# Side-chain recognition between a minibinder and a UPF0033 domain

Target, a UPF0033 domain-containing protein from Alphaproteobacteria: MRDDVEDDADSWRADRTLDARGLACPLPVLKARKWLVTMSAGETLLVEATDPMAAIDIPHLCQQDCHRLVRQERSADPGRPLLRFLIERGATAQPV

Starting minibinder, 89 residues: SSNHLNRMSLRAQLKWVKGAIKLVKKLIKEKEEKRFDRESERLLNKMEKIFKKYEANEGKSKKKLRKIEKQFNKVYKKMLDFLAEFVPQ

Backbone model:
């Protein structure tokens, strides 16, 4: 019997989760950078944020530090939108 | 013109950093304020000097501009690492 009710939750599964909800710019991106530096290449980080600036800051971080932004979504709660970013730690040597 | 590979121009990154310094400063403890001000100011001054060098070389060799941009990016990353020291895990 097929059961597809859990597929959406599995698509956001990650090795680590950073809860940055309620944090204002620049905290979400600074925390994400701090965590990613300690992770191994290929490990995944889910970042959850509510500050709309994260939609600019997180993609910029991934581009600058050579991480893959695997998935990005803004979930609709009109009063409190949730931003989710699934990031794959890049293979590049650690920046100094 | 356009930094197609960079979503934020060097000027925009400098503006962002100035705002980030102010916001992180609101979160630091009073005992850290002098160290924070000294190092953030040192790094920011370095970024501004490199940015002025970038502006002075606009319209010249693309290779030289990329080298200056690389220098800017190194200090920008040091600034983000420094600011991150004051952010809880």
């Amino acid at each position: 019997m097929r059961d597809d009710v859990e597929d959406d939750a599995d698509s956001w599964r990650a090795d680590r989760t950073l809860d940055a909800r309620g944090l204002a710019c620049p905290l979400p991106v600074l925390k994400a950078r701090k965590w990613l530096v300690t992770m191994s290449a290929g490990e995944t980080l889910l970042v959850e944020a509510t500050d709309p600036m994260a939609a600019i800051d997180i993609p910029h971080l991934c581009q600058q530090d050579c991480h893959r932004l695997v998935r990005q979504e803004r979930s609709a709660d009109p009063g409190r939108p949730l931003l989710r970013f699934l990031i794959e730690r890049g293979a590049t040597a650690q920046p100094v | 013109s356009s930094n197609h590979l960079n979503r934020m121009s060097l000027r925009a990154q400098l503006k962002w950093v100035k705002g980030a310094i102010k916001l992180v400063k609101k979160l630091i403890k009073e005992k850290e304020e002098k160290r924070f001000d000294r190092e953030s100011e040192r790094l920011l001054n370095k970024m501004e000097k490199i940015f002025k060098k970038y502006e002075a070389n606009e319209g010249k060799s693309k290779k030289k501009l990329r080298k200056i941009e690389k220098q800017f990016n190194k200090v920008y990353k040091k600034m983000l690492d420094f600011l991150a020291e004051f952010v809880p895990q």

The site is largely helical. Target L27, V29 and L30 form a nonpolar patch beside loop residues C25 and P26. Target K31, R33 and K34 supply positive charge, while D57, H60, Q63, Q64 and D65 form a polar flank. The binder engages this surface mainly through helices 1 and 3 and its C-terminal tail.

All structures and binding effects here are computed, and none has been tested by experiment. Each variant is compared with the template, the best design so far, and its substitutions are kept only where stated.

## 1. R7->P and K77->E

Binder R7, in a loop, grazes target Q63, and K77 on helix 3 rests against target Q64. With these substitutions, predicted association deteriorates sharply. No reliable binding arrangement emerges. Glutamate may be repelled by nearby target D65, or proline may restrict the loop.

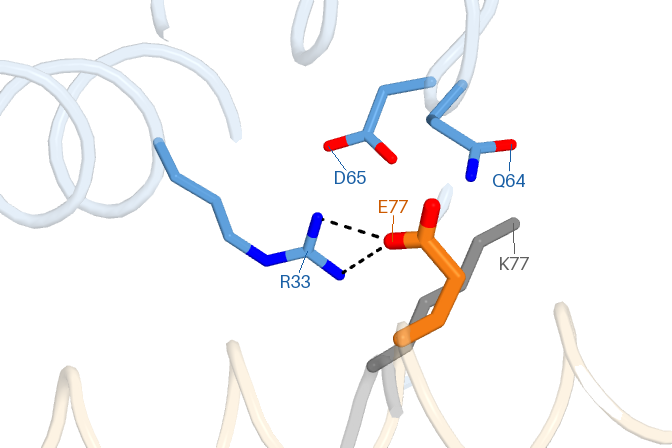
K77->E near target R33, Q64 and D65, with the old side chain gray, the new one orange and target residues blue. Dashes in these pictures mark polar contacts in a single prediction; the text follows the consensus of the predictions, so the two can differ.

## 2. M8->A and L83->I

Binder loop residue M8 contacts target H60, and L83 on helix 3 meets target L30. The model suggests that the pair leaves affinity far lower, with the binder's placement uncertain. Alanine lacks methionine's reach and isoleucine reshapes a nonpolar contact, so either could contribute.

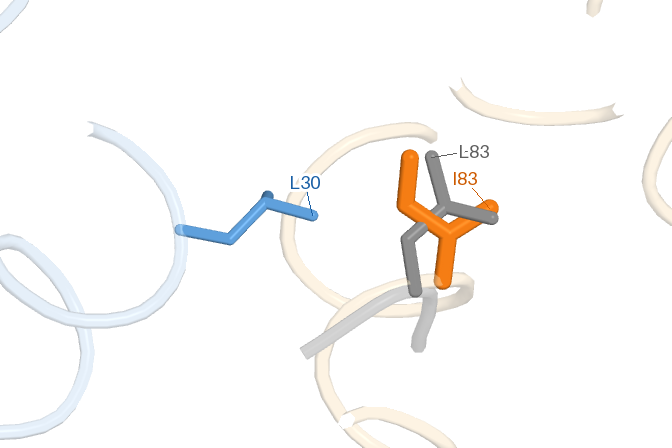
L83->I beside target L30.

## 3. D81->Y and V87->I

On helix 3, binder D81 forms a salt bridge with target R33. In the tail, V87 touches target L27, L30 and K31, and its backbone hydrogen-bonds to K34. Introducing both substitutions brings a steep decline in predicted binding and no dependable complex. Losing the charge pair is a plausible cause, though isoleucine may also crowd the tail.

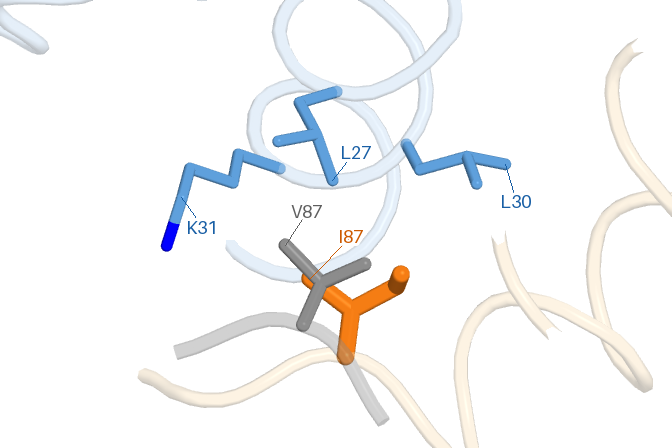
V87->I among target L27, L30 and K31.

## 4. L5->F and A20->E

Binder loop residue L5 has no lasting target contact, while A20 on helix 1 lies against target P26. Here, computed binding gets much worse, and the model cannot place the binder with confidence. A charged group probably fits poorly against the proline ring, but the phenylalanine's share is unknown.

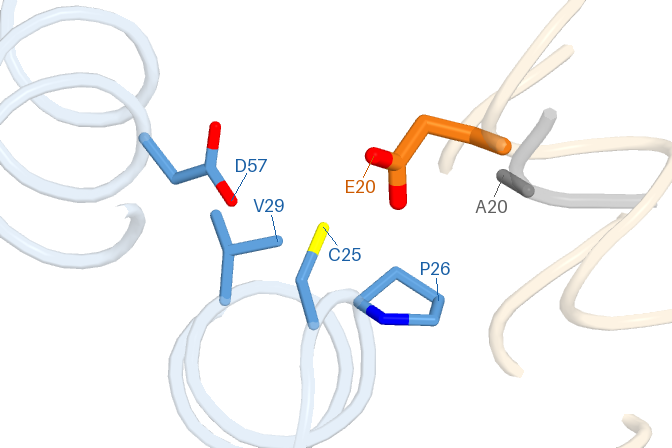
A20->E near target C25, P26, V29 and D57.

## 5. L5->I and V87->L

Binder L5 is free of steady contacts, whereas V87 bridges target L27, L30, K31 and K34. This pair seems to hurt predicted binding badly. I5 remains unengaged, L87 keeps only target L30, and the backbone bonds from binder positions 84 and 87 to target K34 disappear. The longer leucine may displace the tail, although it is not tested alone.

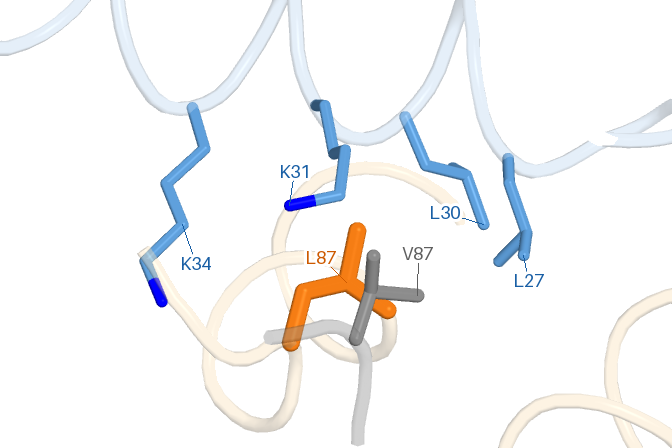
V87->L with target L27, L30, K31 and K34.

## 6. P88->Q

The backbone of binder P88, in the tail, hydrogen-bonds to target K31. With glutamine here, modeled association weakens. That bond survives, but neighboring Q89 loses its own to target K31, despite new contacts from binder M8 to target I56 and binder W16 to target C25. Proline's rigidity may help align the tail.

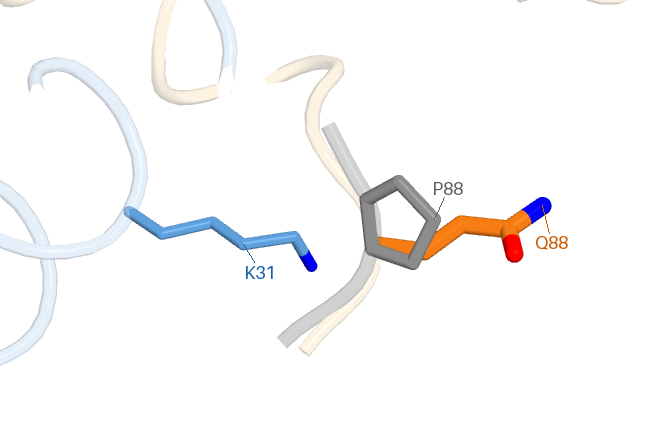
P88->Q beside target K31.

## 7. K77->M

Binder K77 lies against target Q64. The model suggests that methionine lowers affinity. M77 touches target R33, Q64 and D65, and binder Q13, W16 and N73 also gain contacts, so contact loss does not explain the result. Lysine's charge may suit the neighborhood of target D65 better than a nonpolar group does.

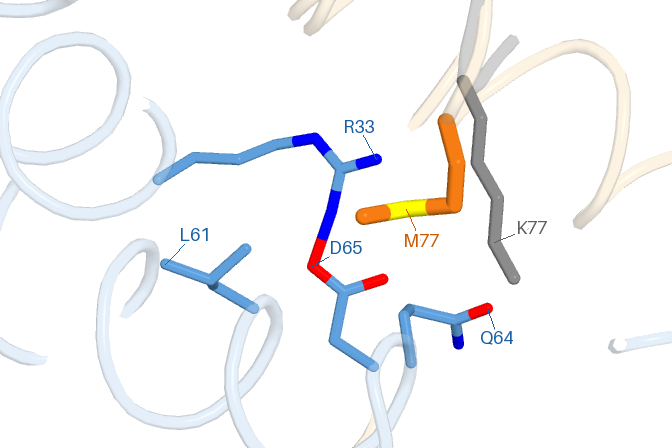
K77->M among target R33, L61, Q64 and D65.

## 8. L80->F and D81->S

On helix 3, binder L80 contacts target L30 and R33, and D81 pairs with the same arginine. Making both substitutions yields a large decline in expected binding, with no well-defined docking. Serine cannot replace the salt bridge, and phenylalanine may be too bulky; their effects cannot be separated.

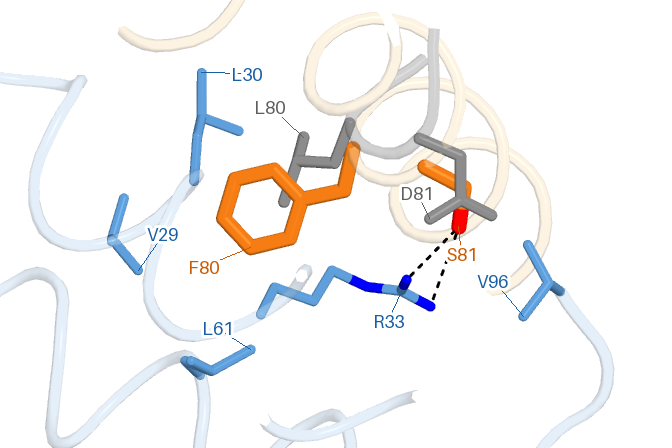
L80->F and D81->S near target V29, L30, R33 and L61.

## 9. L80->M and L83->I

Binder L80 and L83 both meet target L30, with L80 also touching R33. For this pair, predicted binding gets worse. The new side chains keep the same partners, leaving the decline unexplained by contacts. Methionine's flexibility or isoleucine's weaker preference for helices might matter.

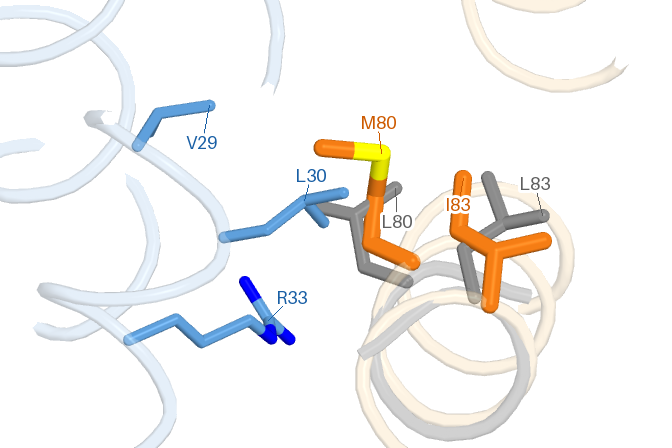
L80->M and L83->I with target V29, L30 and R33.

## 10. K77->S and L83->R

Binder K77 adjoins target Q64, and L83 adjoins target L30. The combination appears very damaging to modeled binding, and no trustworthy arrangement is found. Arginine would bring charge to a nonpolar patch while serine removes lysine's charge and reach, and either may be responsible.

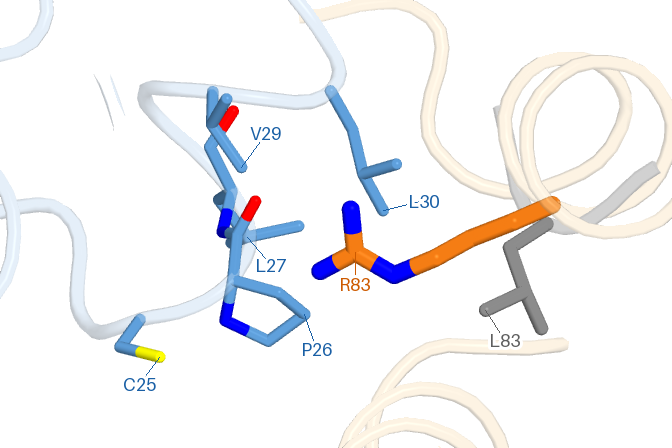
L83->R overlaid on the template's pose, near target P26, L27, V29 and L30.

## 11. D81->F

Binder D81 supplies the carboxylate facing target R33. With phenylalanine in its place, predicted association deteriorates greatly and the binder's position becomes uncertain. This substitution alone suffices, which suggests that an aromatic ring cannot stand in for the salt bridge. The tyrosine and serine variants fit that reading.

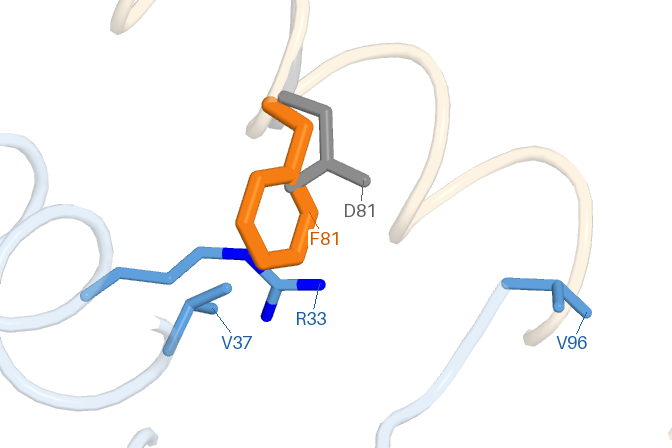
D81->F overlaid on the template's pose, near target R33, V37 and V96.

## 12. A20->R

The methyl group of binder A20 sits against target P26. The model suggests that arginine leaves affinity far lower, without a credible complex. Since the glutamate variant also fares badly, limited room or the cost of burying charge is a likelier explanation than the sign of the charge.

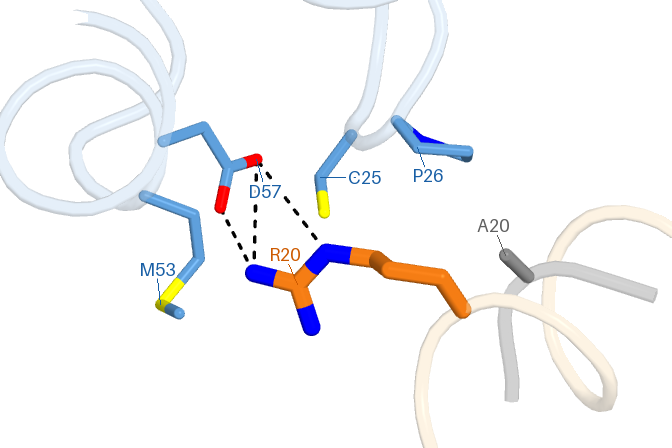
A20->R near target C25, P26, M53 and D57.

## 13. L83->G

Binder L83 makes a nonpolar contact with target L30. Introducing glycine produces a severe decline in computed binding, and docking is unresolved. Glycine removes the side chain and tends to destabilize helices, so the loss may reflect the shape of helix 3 as well as the missing contact.

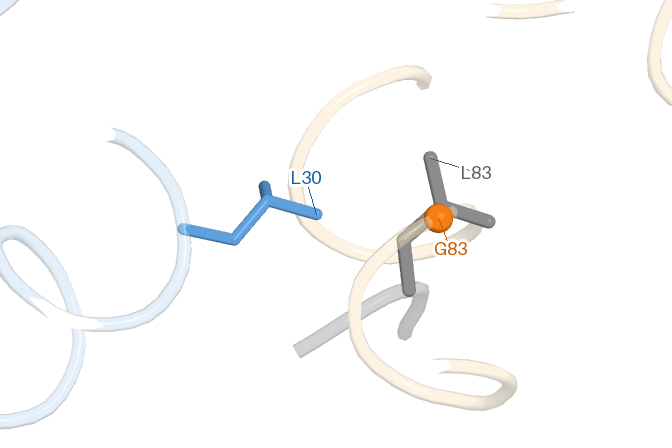
L83->G beside target L30.

## 14. L23->T and A84->T

Binder L23 on helix 1 touches target P26, and the backbone of A84 on helix 3 hydrogen-bonds to target K34. In this case, predicted binding gets better, and the variant becomes the template.

T23 retains target P26, while T84 keeps the backbone bond and also nestles against target K34. Binder W16 gains target C25, although L80 and L83 lose target L30. Threonine's added surface at position 84 may help, but neither substitution can be credited alone.

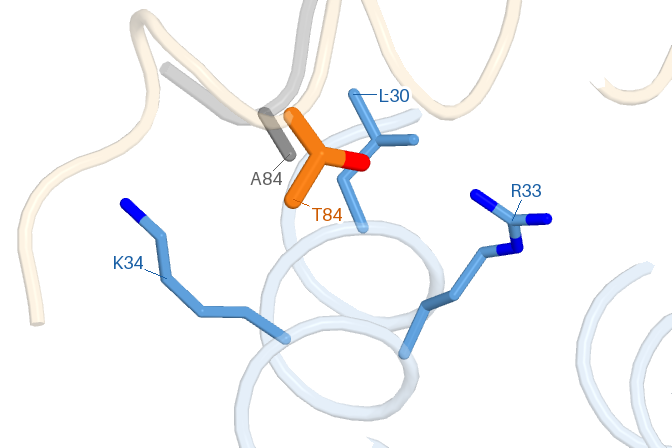
A84->T with target L30, R33 and K34.

## 15. F82->L

Binder F82, on helix 3, has no persistent contact with the target. Leucine seems to help modeled binding and is carried into the template.

L82 makes no steady contact either. Elsewhere, binder T23 reaches target L27, L83 regains target L30, and the L80 backbone bonds to target R33. Binder W16 loses close packing with target C25 and D57, and V87 with target L27. The benefit is presumably indirect, perhaps a resettling of the helices around the smaller side chain.

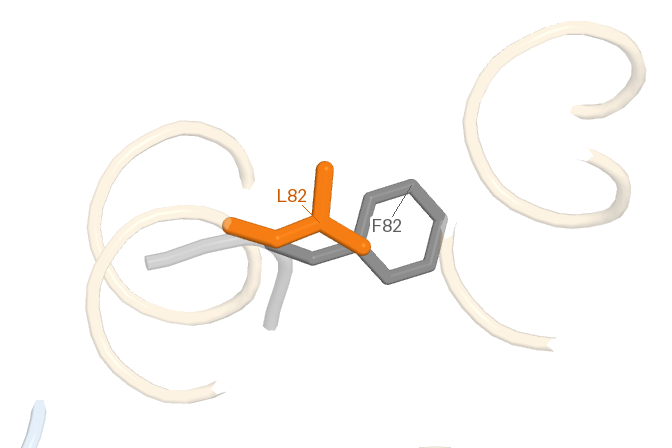
F82->L, with no target residue close enough to be drawn.

## 16. G19->K

Binder G19, on helix 1, lacks a stable target contact. With lysine, predicted association holds about level, and the template is unchanged. K19 only brushes target C25, so it probably lies at the rim of the site, with room for a long side chain but little to gain.

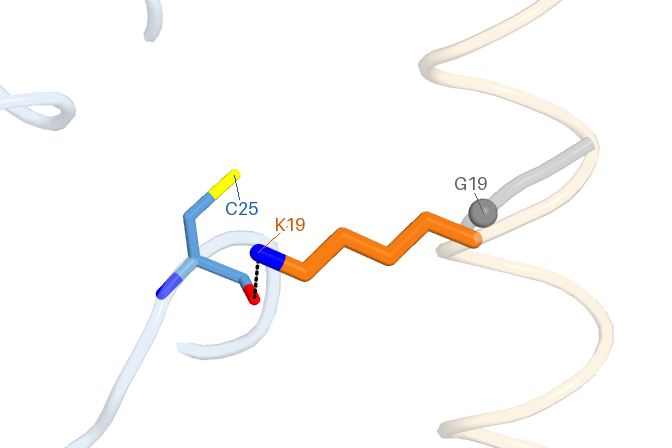
G19->K near target C25.

## 17. T84->D

In the current template, binder T84 lies against target R33 and K34, hydrogen-bonding to R33 and, through its backbone, to K34. The model suggests that aspartate leaves affinity much lower.

D84 forms a salt bridge with target R33, touches L30 and keeps its K34 contacts, and binder N6, W16 and V87 gain partners. However, the backbone bonds from binder L80 to target R33 and binder E85 to target K34 vanish, as does binder T23's contact with target L27. Another carboxylate beside binder D81 and E85 may disturb the helix end more than the salt bridge can repay.

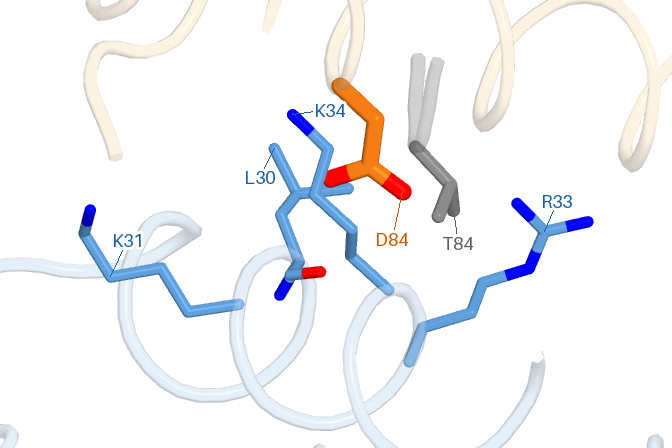
T84->D among target L30, K31, R33 and K34.

## 18. K15->A and Y76->F

Binder K15 on helix 1 has no regular target partner, while Y76 on helix 3 hydrogen-bonds to target H60 and touches Q64. Introducing the pair brings no clear shift in expected binding, so the template stands. A15 stays unengaged, F76 rests against target H60, and binder N6 gains target Q63. Ring contact may make up for the missing hydroxyl.

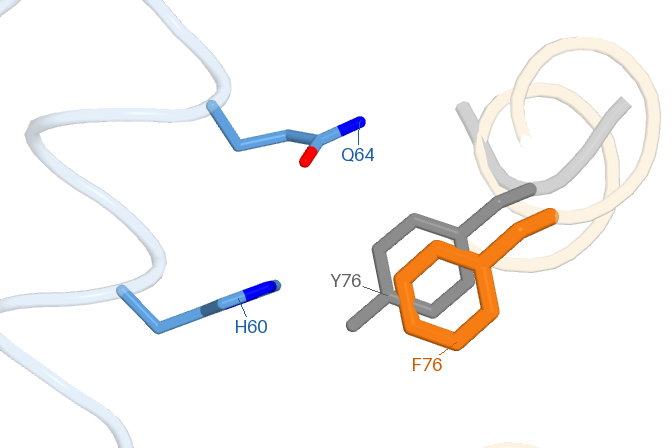
Y76->F with target H60 and Q64.

## The resulting design

The best design is variant 15, carrying L23->T, F82->L and A84->T. Its predicted binding is far better than that of the starting design, and its interface is modeled with confidence.

Final sequence: SSNHLNRMSLRAQLKWVKGAIKTVKKLIKEKEEKRFDRESERLLNKMEKIFKKYEANEGKSKKKLRKIEKQFNKVYKKMLDLLTEFVPQ

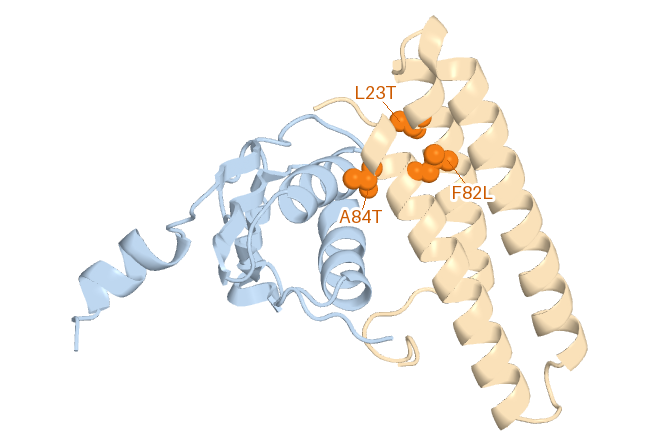
The final complex, with the target pale blue, the binder pale orange and side chains that differ from the start as orange spheres.

## What the target wants

Around target P26, the predictions favor a small side chain at binder position 20 and accommodate threonine at 23. Binder W16, never varied, covers target P26, V29 and L30 and hydrogen-bonds to D57. Leucines at binder 80 and 83 and valine at 87 fare best along the face bearing target L30 and R33.

The basic patch is best served by aspartate at binder 81, neutral threonine at 84, and backbone bonds from the helix end and tail to target K31, R33 and K34, with proline retained at 88. On the polar flank, the models prefer lysine at binder 77 and accept either aromatic residue tried at 76, while M8 contacts target H60. Away from the interface, leucine is favored over phenylalanine at 82.

The predictions argue against long charged residues at binder 20, loss of the carboxylate at 81, glycine at 83 and aspartate at 84. Additional contacts, even a salt bridge, do not ensure better predicted binding, particularly when backbone hydrogen bonds are lost in exchange.